Substitutions in a minibinder against a streptococcal DUF1797 protein

A tyrosine on the last helix of the target, a DUF1797 family protein from Streptococcaceae, offers a binder both an aromatic face and a hydroxyl group. It borders a hydrophobic patch flanked by acidic side chains. All structures and effects described here are computed, and none has been confirmed by experiment.

Target sequence: MKSHLLAIMNRLNRLVEGGDPKETYNFEREGEVMLTVSYSPEDEAFALRYPKQKDASLFDDIDLVAIEIYDMIY

Starting design, 93 residues: GESLREAAEEFLRLLFRVLIRRLESEGEVYRVNEEDVEEGENILHRISRHISEESERIIRSLFEQFFSALRSGDIDLALEIFRELIRELKRLL

Folding the sequences together gives this model.
């Protein structure tokens, strides 16, 4: 896999396919966690948690989530 | 009506899916789907109703460069242009 974009997409797809809302991926820039992502099958949405944010933000569009991660990390 | 944010998100989603299809296309000559170009032009028209002529020229130029890079097989350039499109559209929002 040659592309950061594909790597992000693969991780998001694994979260959806796994169906475990406790499974998370950390996305880092320069060794710092910038975003933690999980998928809620109940809400049919990704939960994005930023370091300074108490509650997760919910987004249901996998493509827009991937775009946000890509912009944030790379 | 439709907001700039909605049109910009639709635009980026389209180009993102084009990139994913290109990246998943291993070892074959890539051919740009002209229906994607046409859809992109339609969405860009919708974006243009919310922004200045100068901003439209910038976005349109990047859009044209994006597909030109894909047609030439320069995926690294297409990815760089996509990143620039994200930044420009976010600046306008």
């Amino acid at each position: 896999m040659k592309s950061h974009l594909l790597a992000i997409m693969n991780r998001l797809n694994r979260l959806v396919e796994g169906g475990d809302p406790k499974e998370t991926y950390n996305f880092e820039r320069e060794g710092e966690v910038m975003l933690t992502v999980s998928y809620s099958p109940e809400d049919e949405a990704f939960a994005l948690r930023y370091p300074k944010q108490k509650d997760a933000s919910l987004f249901d569009d996998i493509d827009l989530v991937a775009i946000e991660i890509y912009d944030m990390i790379y | 009506g439709e907001s700039l944010r909605e049109a910009a998100e639709e635009f980026l989603r389209l180009l993102f899916r084009v990139l994913i299809r290109r990246l998943e296309s291993e070892g074959e000559v890539y051919r740009v789907n002209e229906e994607d170009v046409e859809e992109g032009e339609n969405i860009l028209h919708r974006i243009s109703r919310h922004i200045s002529e100068e901003s439209e020229r910038i976005i349109r130029s990047l859009f044209e460069q994006f597909f030109s890079a894909l047609r030439s097989g320069d995926i690294d350039l297409a990815l760089e242009i996509f990143r620039e499109l994200i930044r420009e559209l976010k600046r306008l929002l």

The binder meets the target with its first and fourth helices. Phe16, Leu19, Ile20, Leu23, Phe82 and Ile86 cover the hydrophobic patch, while Arg13, Arg17 and Lys90 form salt bridges around it. Each variant is built on and compared with the working design, the best obtained up to that point. Substituted positions always belong to the binder, and the residues they contact belong to the target.

In this model, Phe16 to Met, Glu24 to Arg and Leu79 to Thr together appear to leave the binder worse at binding. Phe16 lies centrally, against the target's Leu5, Met9, Asp63, Ala66 and Ile67, whereas the other two positions only graze the site. The variant has no reliable pose, and the loss cannot be assigned to one substitution.

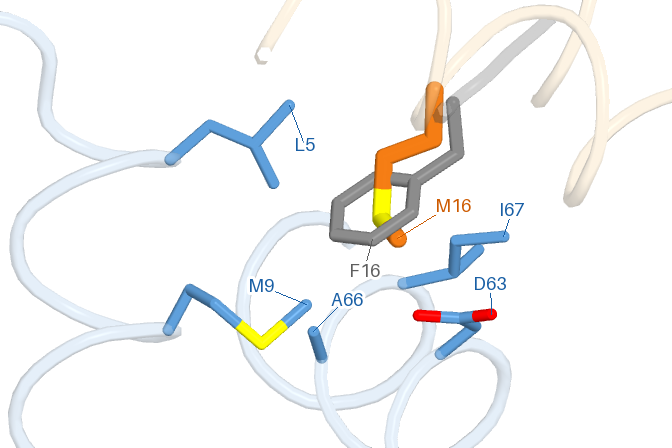
Phe16 to Met near target Leu5, Met9 and Ile67, with the old side chain gray, the new one orange and target residues blue. The close-ups each come from a single predicted structure, whose polar contacts are dashed; only those that persist from model to model count as bonds in the text.

Under Arg13 to Phe, predicted affinity goes down sharply. Arg13, on the first helix, forms a salt bridge with Asp61 and rests against Asp63. No dependable pose emerges with phenylalanine, probably because an uncharged ring is a poor partner for two carboxylates.

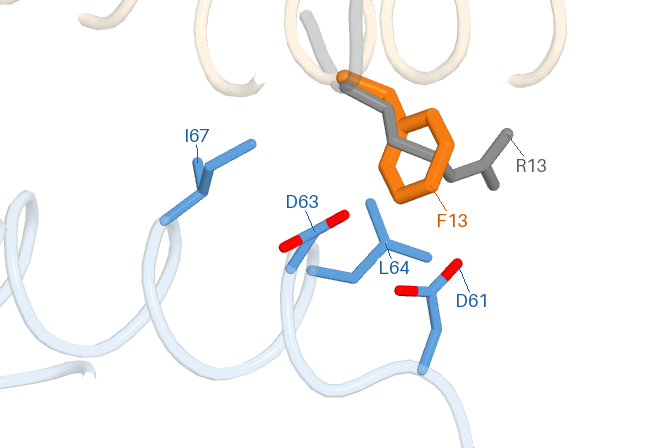
Arg13 to Phe beside target Asp61, Asp63 and Leu64.

When it comes to Phe82 to Trp, modelled binding gets worse. The indole keeps this fourth-helix position in contact with Ile67 and Tyr70 and also reaches Leu5, but the binder's Leu19 loses its own contact with Leu5. The larger ring may be crowding out existing packing.

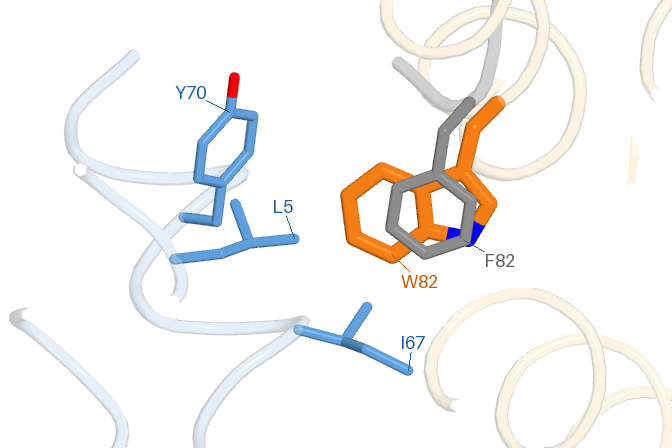
Phe82 to Trp among target Leu5, Ile67 and Tyr70.

Predicted affinity is severely compromised for the combination of Arg17 to Thr, Phe82 to Asp and Arg83 to Gly. The original residues supply a salt bridge to Asp63, packing against Ile67 and Tyr70, and a hydrogen bond to the Tyr74 backbone. The variant cannot be placed with confidence. A carboxylate on the hydrophobic patch is a plausible cause, though it is not tested separately.

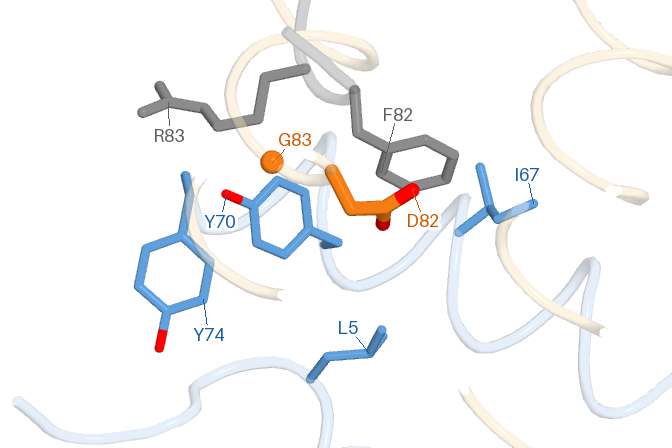
Arg83 to Gly and Phe82 to Asp near target Ile67, Tyr70 and Tyr74.

Computed binding strength for the variant with Arg13 to Lys, Arg83 to Glu and Lys90 to Leu seems lower than for the working design. Lys13 retains the Asp61 salt bridge and adds contact with Leu64. Glu83 hydrogen bonds to Tyr70 instead of the Tyr74 backbone, and Leu90 gives up the salt bridges to Glu68 and Asp71. Together they shift the net charge toward negative beside an acidic surface, which may contribute.

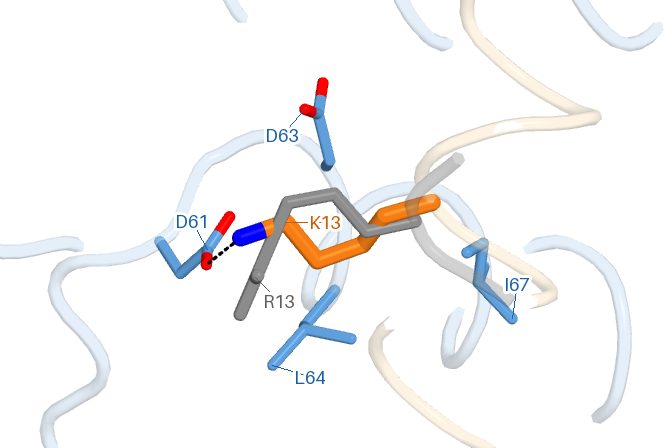
Arg13 to Lys beside target Asp61, Asp63 and Leu64.

For the binder carrying Arg17 to Met and Ile20 to Phe, the predicted association is disfavored relative to the working design. Met17 makes no lasting contact where arginine paired with Asp63. Phe20 keeps Leu6 but exchanges Leu5 for Met9, and the binder's Arg83 moves off Tyr70 and close to the like-charged target Arg29. Either substitution could be responsible.

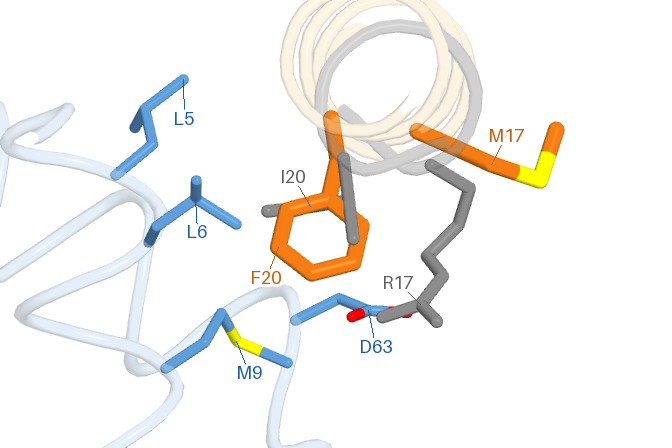
Ile20 to Phe and Arg17 to Met near target Leu5, Leu6, Met9 and Asp63.

Leu79 to Glu appears, in this model, to make the binder better at binding. The fourth-helix leucine only brushes Leu5 and Tyr70, while glutamate lies against both and hydrogen bonds to Tyr70. The binder's Arg83 also switches its hydrogen bond from the Tyr74 backbone to Tyr70. The gain suggests that this edge of the patch suits a polar partner for the tyrosine. Glu79 enters the working design.

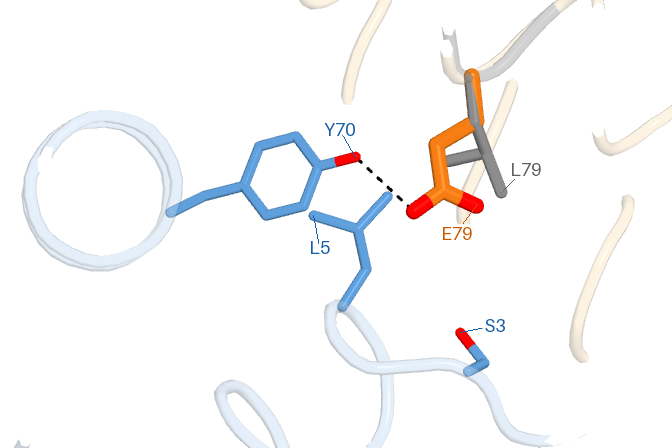
Leu79 to Glu near target Ser3, Leu5 and Tyr70.

With Phe16 to Leu, predicted affinity goes up. Leucine retains Leu5, Asp63 and Ile67 but no longer reaches Met9 or Ala66. Elsewhere in the binder, Phe82 gains Leu5, Arg83 gains Tyr74, and Glu79 stops packing against Leu5. A smaller hydrophobic side chain at the center may let the two helices settle more comfortably. Leu16 is carried forward.

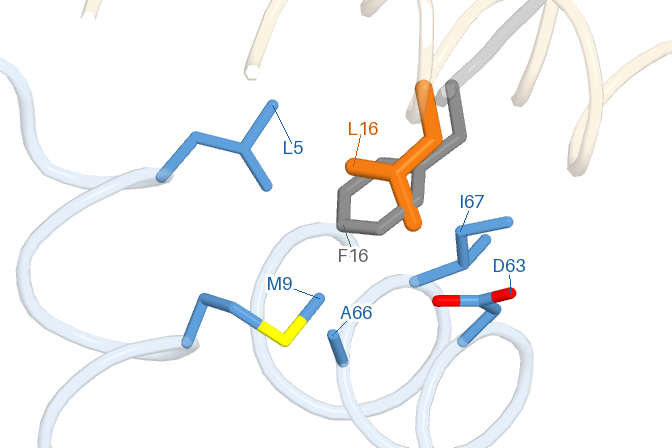
Phe16 to Leu among target Leu5, Met9, Asp63, Ala66 and Ile67.

Modelled binding gets much worse when Leu12 to Ile, Leu16 to Trp and Phe82 to Ile are combined. All three original residues meet Ile67, Leu12 only lightly, and the variant yields no trustworthy pose. Too much bulk at position 16 would fit the preference for leucine over phenylalanine, but the two new isoleucines may also disturb packing.

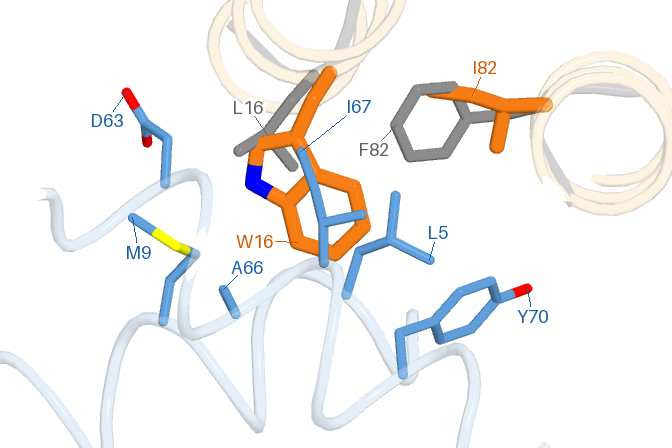
Leu16 to Trp and Phe82 to Ile near target Leu5, Ile67 and Tyr70.

For Arg17 to Gln with Leu23 to Ile, predicted affinity is compromised. Ile23 touches Ser3 and Leu6 just as leucine does, while Gln17 reduces the Asp63 salt bridge to a neutral hydrogen bond. The missing charge is the likelier explanation, since the other variants lacking Arg17 also fare worse.

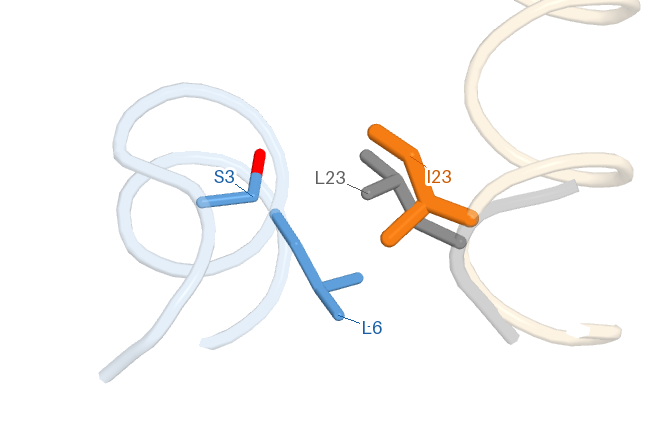
Leu23 to Ile beside target Ser3 and Leu6.

The variant with Glu9 to Asp, Leu16 to Gln and Glu79 to Gln seems to have far lower computed binding strength than the working design. It shortens a side chain resting on Leu64, puts an amide against Leu5 and Ile67, and neutralizes the glutamate that now hydrogen bonds to Ser3 and Tyr70. Its pose is uncertain. Burying a polar group at the center could be costly, although the three effects are not separated.

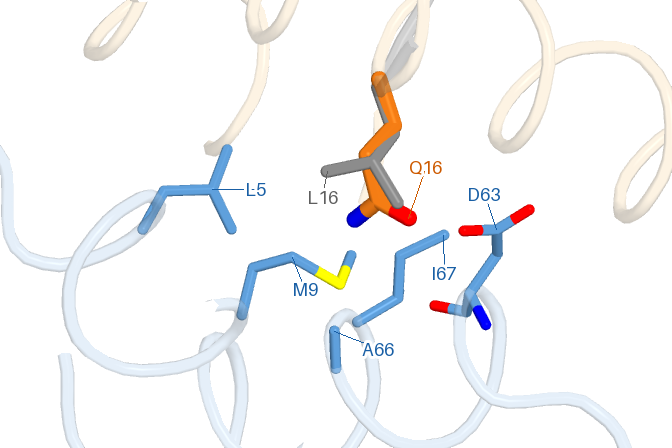
Leu16 to Gln near target Leu5, Asp63 and Ile67, with the variant laid onto the earlier design's pose.

For the binder carrying Arg13 to Lys and Arg87 to Lys, the predicted association is favored over the working design. Lys13 again preserves the Asp61 salt bridge and packs against Asp61, Asp63 and Leu64. Position 87 only skims Asp71 and Tyr74 with either residue. The closer packing at position 13 may help, and the earlier loss with Lys13 may have come from its companions, but neither lysine is tested alone. Both are kept.

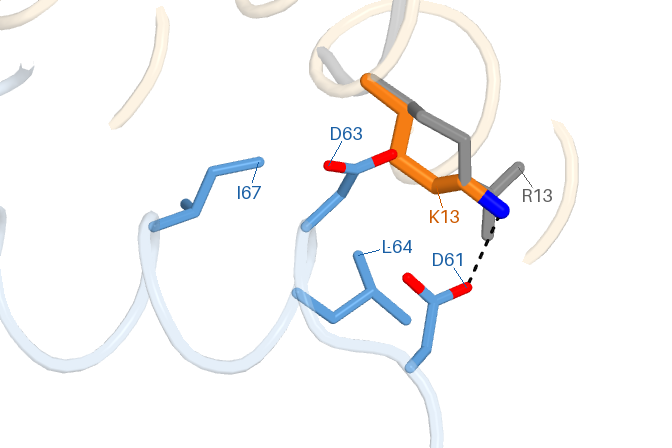
Arg13 to Lys near target Asp61, Asp63 and Leu64.

In this model, Ile20 to Leu, Leu23 to Ile and Asp76 to Arg leave the binder roughly no better or worse at binding. Leu20 adds Met9 to its contacts with Leu5 and Leu6, Ile23 keeps Ser3 and Leu6, and Arg76 loses the aspartate's contact with Met1. The end of the first helix seems to tolerate similar aliphatic residues. The working design is unchanged.

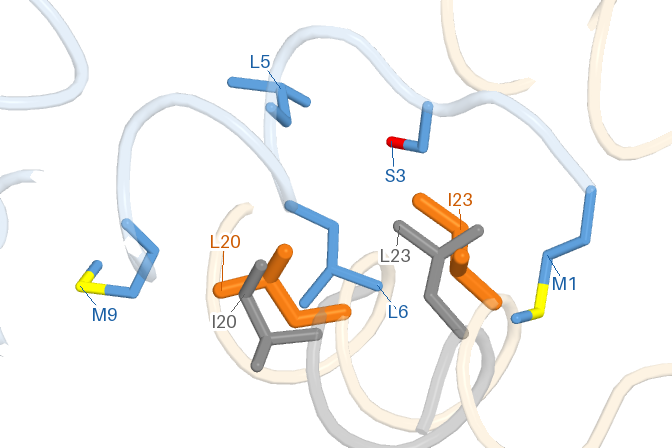
Ile20 to Leu and Leu23 to Ile near target Ser3, Leu5, Leu6 and Met9.

Under Glu35 to Gly, Asp76 to Arg and Arg83 to Gly, predicted affinity goes up. Position 35, on the second helix, makes no steady target contact, and Arg76 only grazes Met1. Gly83 gives up a hydrogen bond to Tyr70 and packing against Tyr70 and Tyr74, and the binder's Phe82 also leaves Tyr70. In exchange, the binder's Leu23 and Ile75 reach Met1, and Glu79 hydrogen bonds to the His4 backbone. The binder may be settling toward the target's N terminus, though no single substitution can be credited. All three are retained.

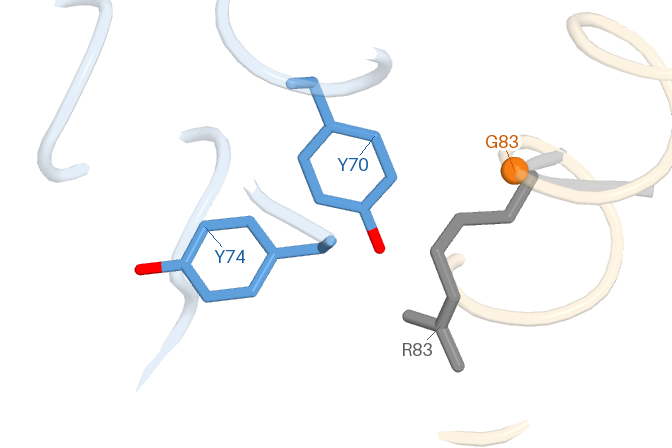
Arg83 to Gly beside target Tyr70 and Tyr74.

When it comes to Ser48 to Ala with Leu89 to Thr, modelled binding stays about where it was. These positions, on the second and fourth helices, make no consistent contact with the target before or after. The binder's Ile86 gains Tyr70 while Leu23 loses Met1. Neither substitution is adopted.

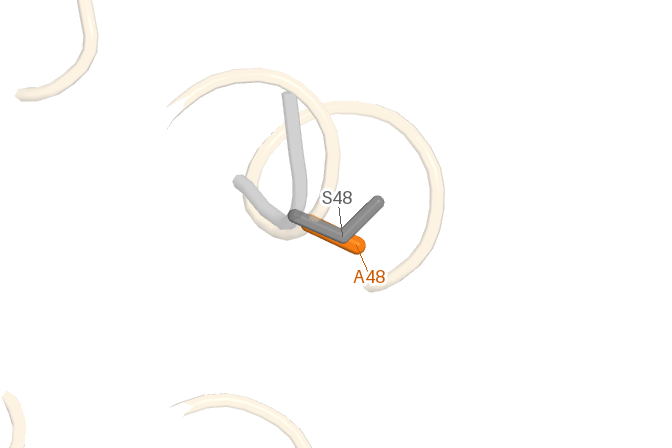
Ser48 to Ala, with no target residue close enough to be drawn.

Predicted affinity for Lys90 to Leu is essentially unaltered. Leucine still packs against Asp71 but cannot form the salt bridges to Glu68 and Asp71. These pairs, at the end of the fourth helix, apparently contribute little, perhaps because water competes for them. Lys90 stays.

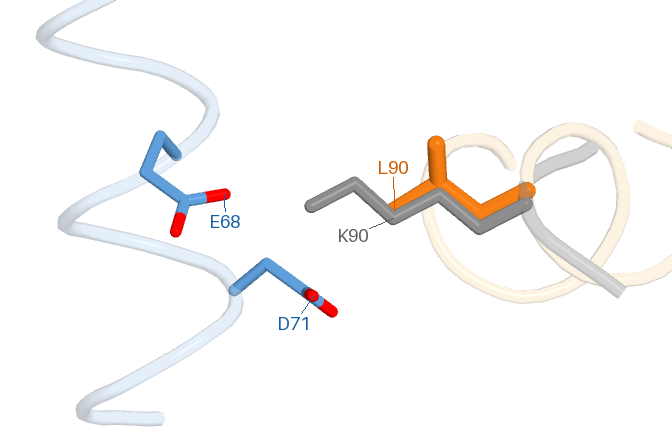
Lys90 to Leu beside target Glu68 and Asp71.

The best design overall carries Lys13, Leu16, Gly35, Arg76, Glu79, Gly83 and Lys87. It is predicted to bind far better than the starting design, with a confidently modelled interface in which Lys87 also forms a salt bridge with Asp71.

Final design: GESLREAAEEFLKLLLRVLIRRLESEGEVYRVNEGDVEEGENILHRISRHISEESERIIRSLFEQFFSALRSGDIRLAEEIFGELIKELKRLL

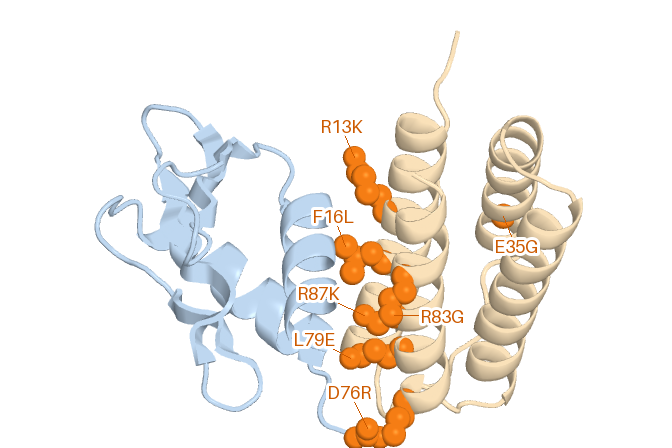
The final complex, with the target pale blue, the binder pale orange and side chains that differ from the start shown as orange spheres.

The predictions favor moderately sized hydrophobic residues over the target's Leu5, Leu6 and Ile67: leucine at binder position 16, phenylalanine rather than tryptophan at 82, and aliphatic support from 12, 19, 20, 23 and 86. They favor glutamate at 79, where it hydrogen bonds to the target's Ser3 and Tyr70 and the backbone of His4 and Leu5. Positive charge is preferred at 13, and probably at 17, facing the target's Asp61 and Asp63, whereas Arg83 and the Lys90 salt bridges appear dispensable. The changes to avoid are loss of charge opposite that aspartate pair, extra bulk at the center and, less certainly, polar side chains at 16 or 82.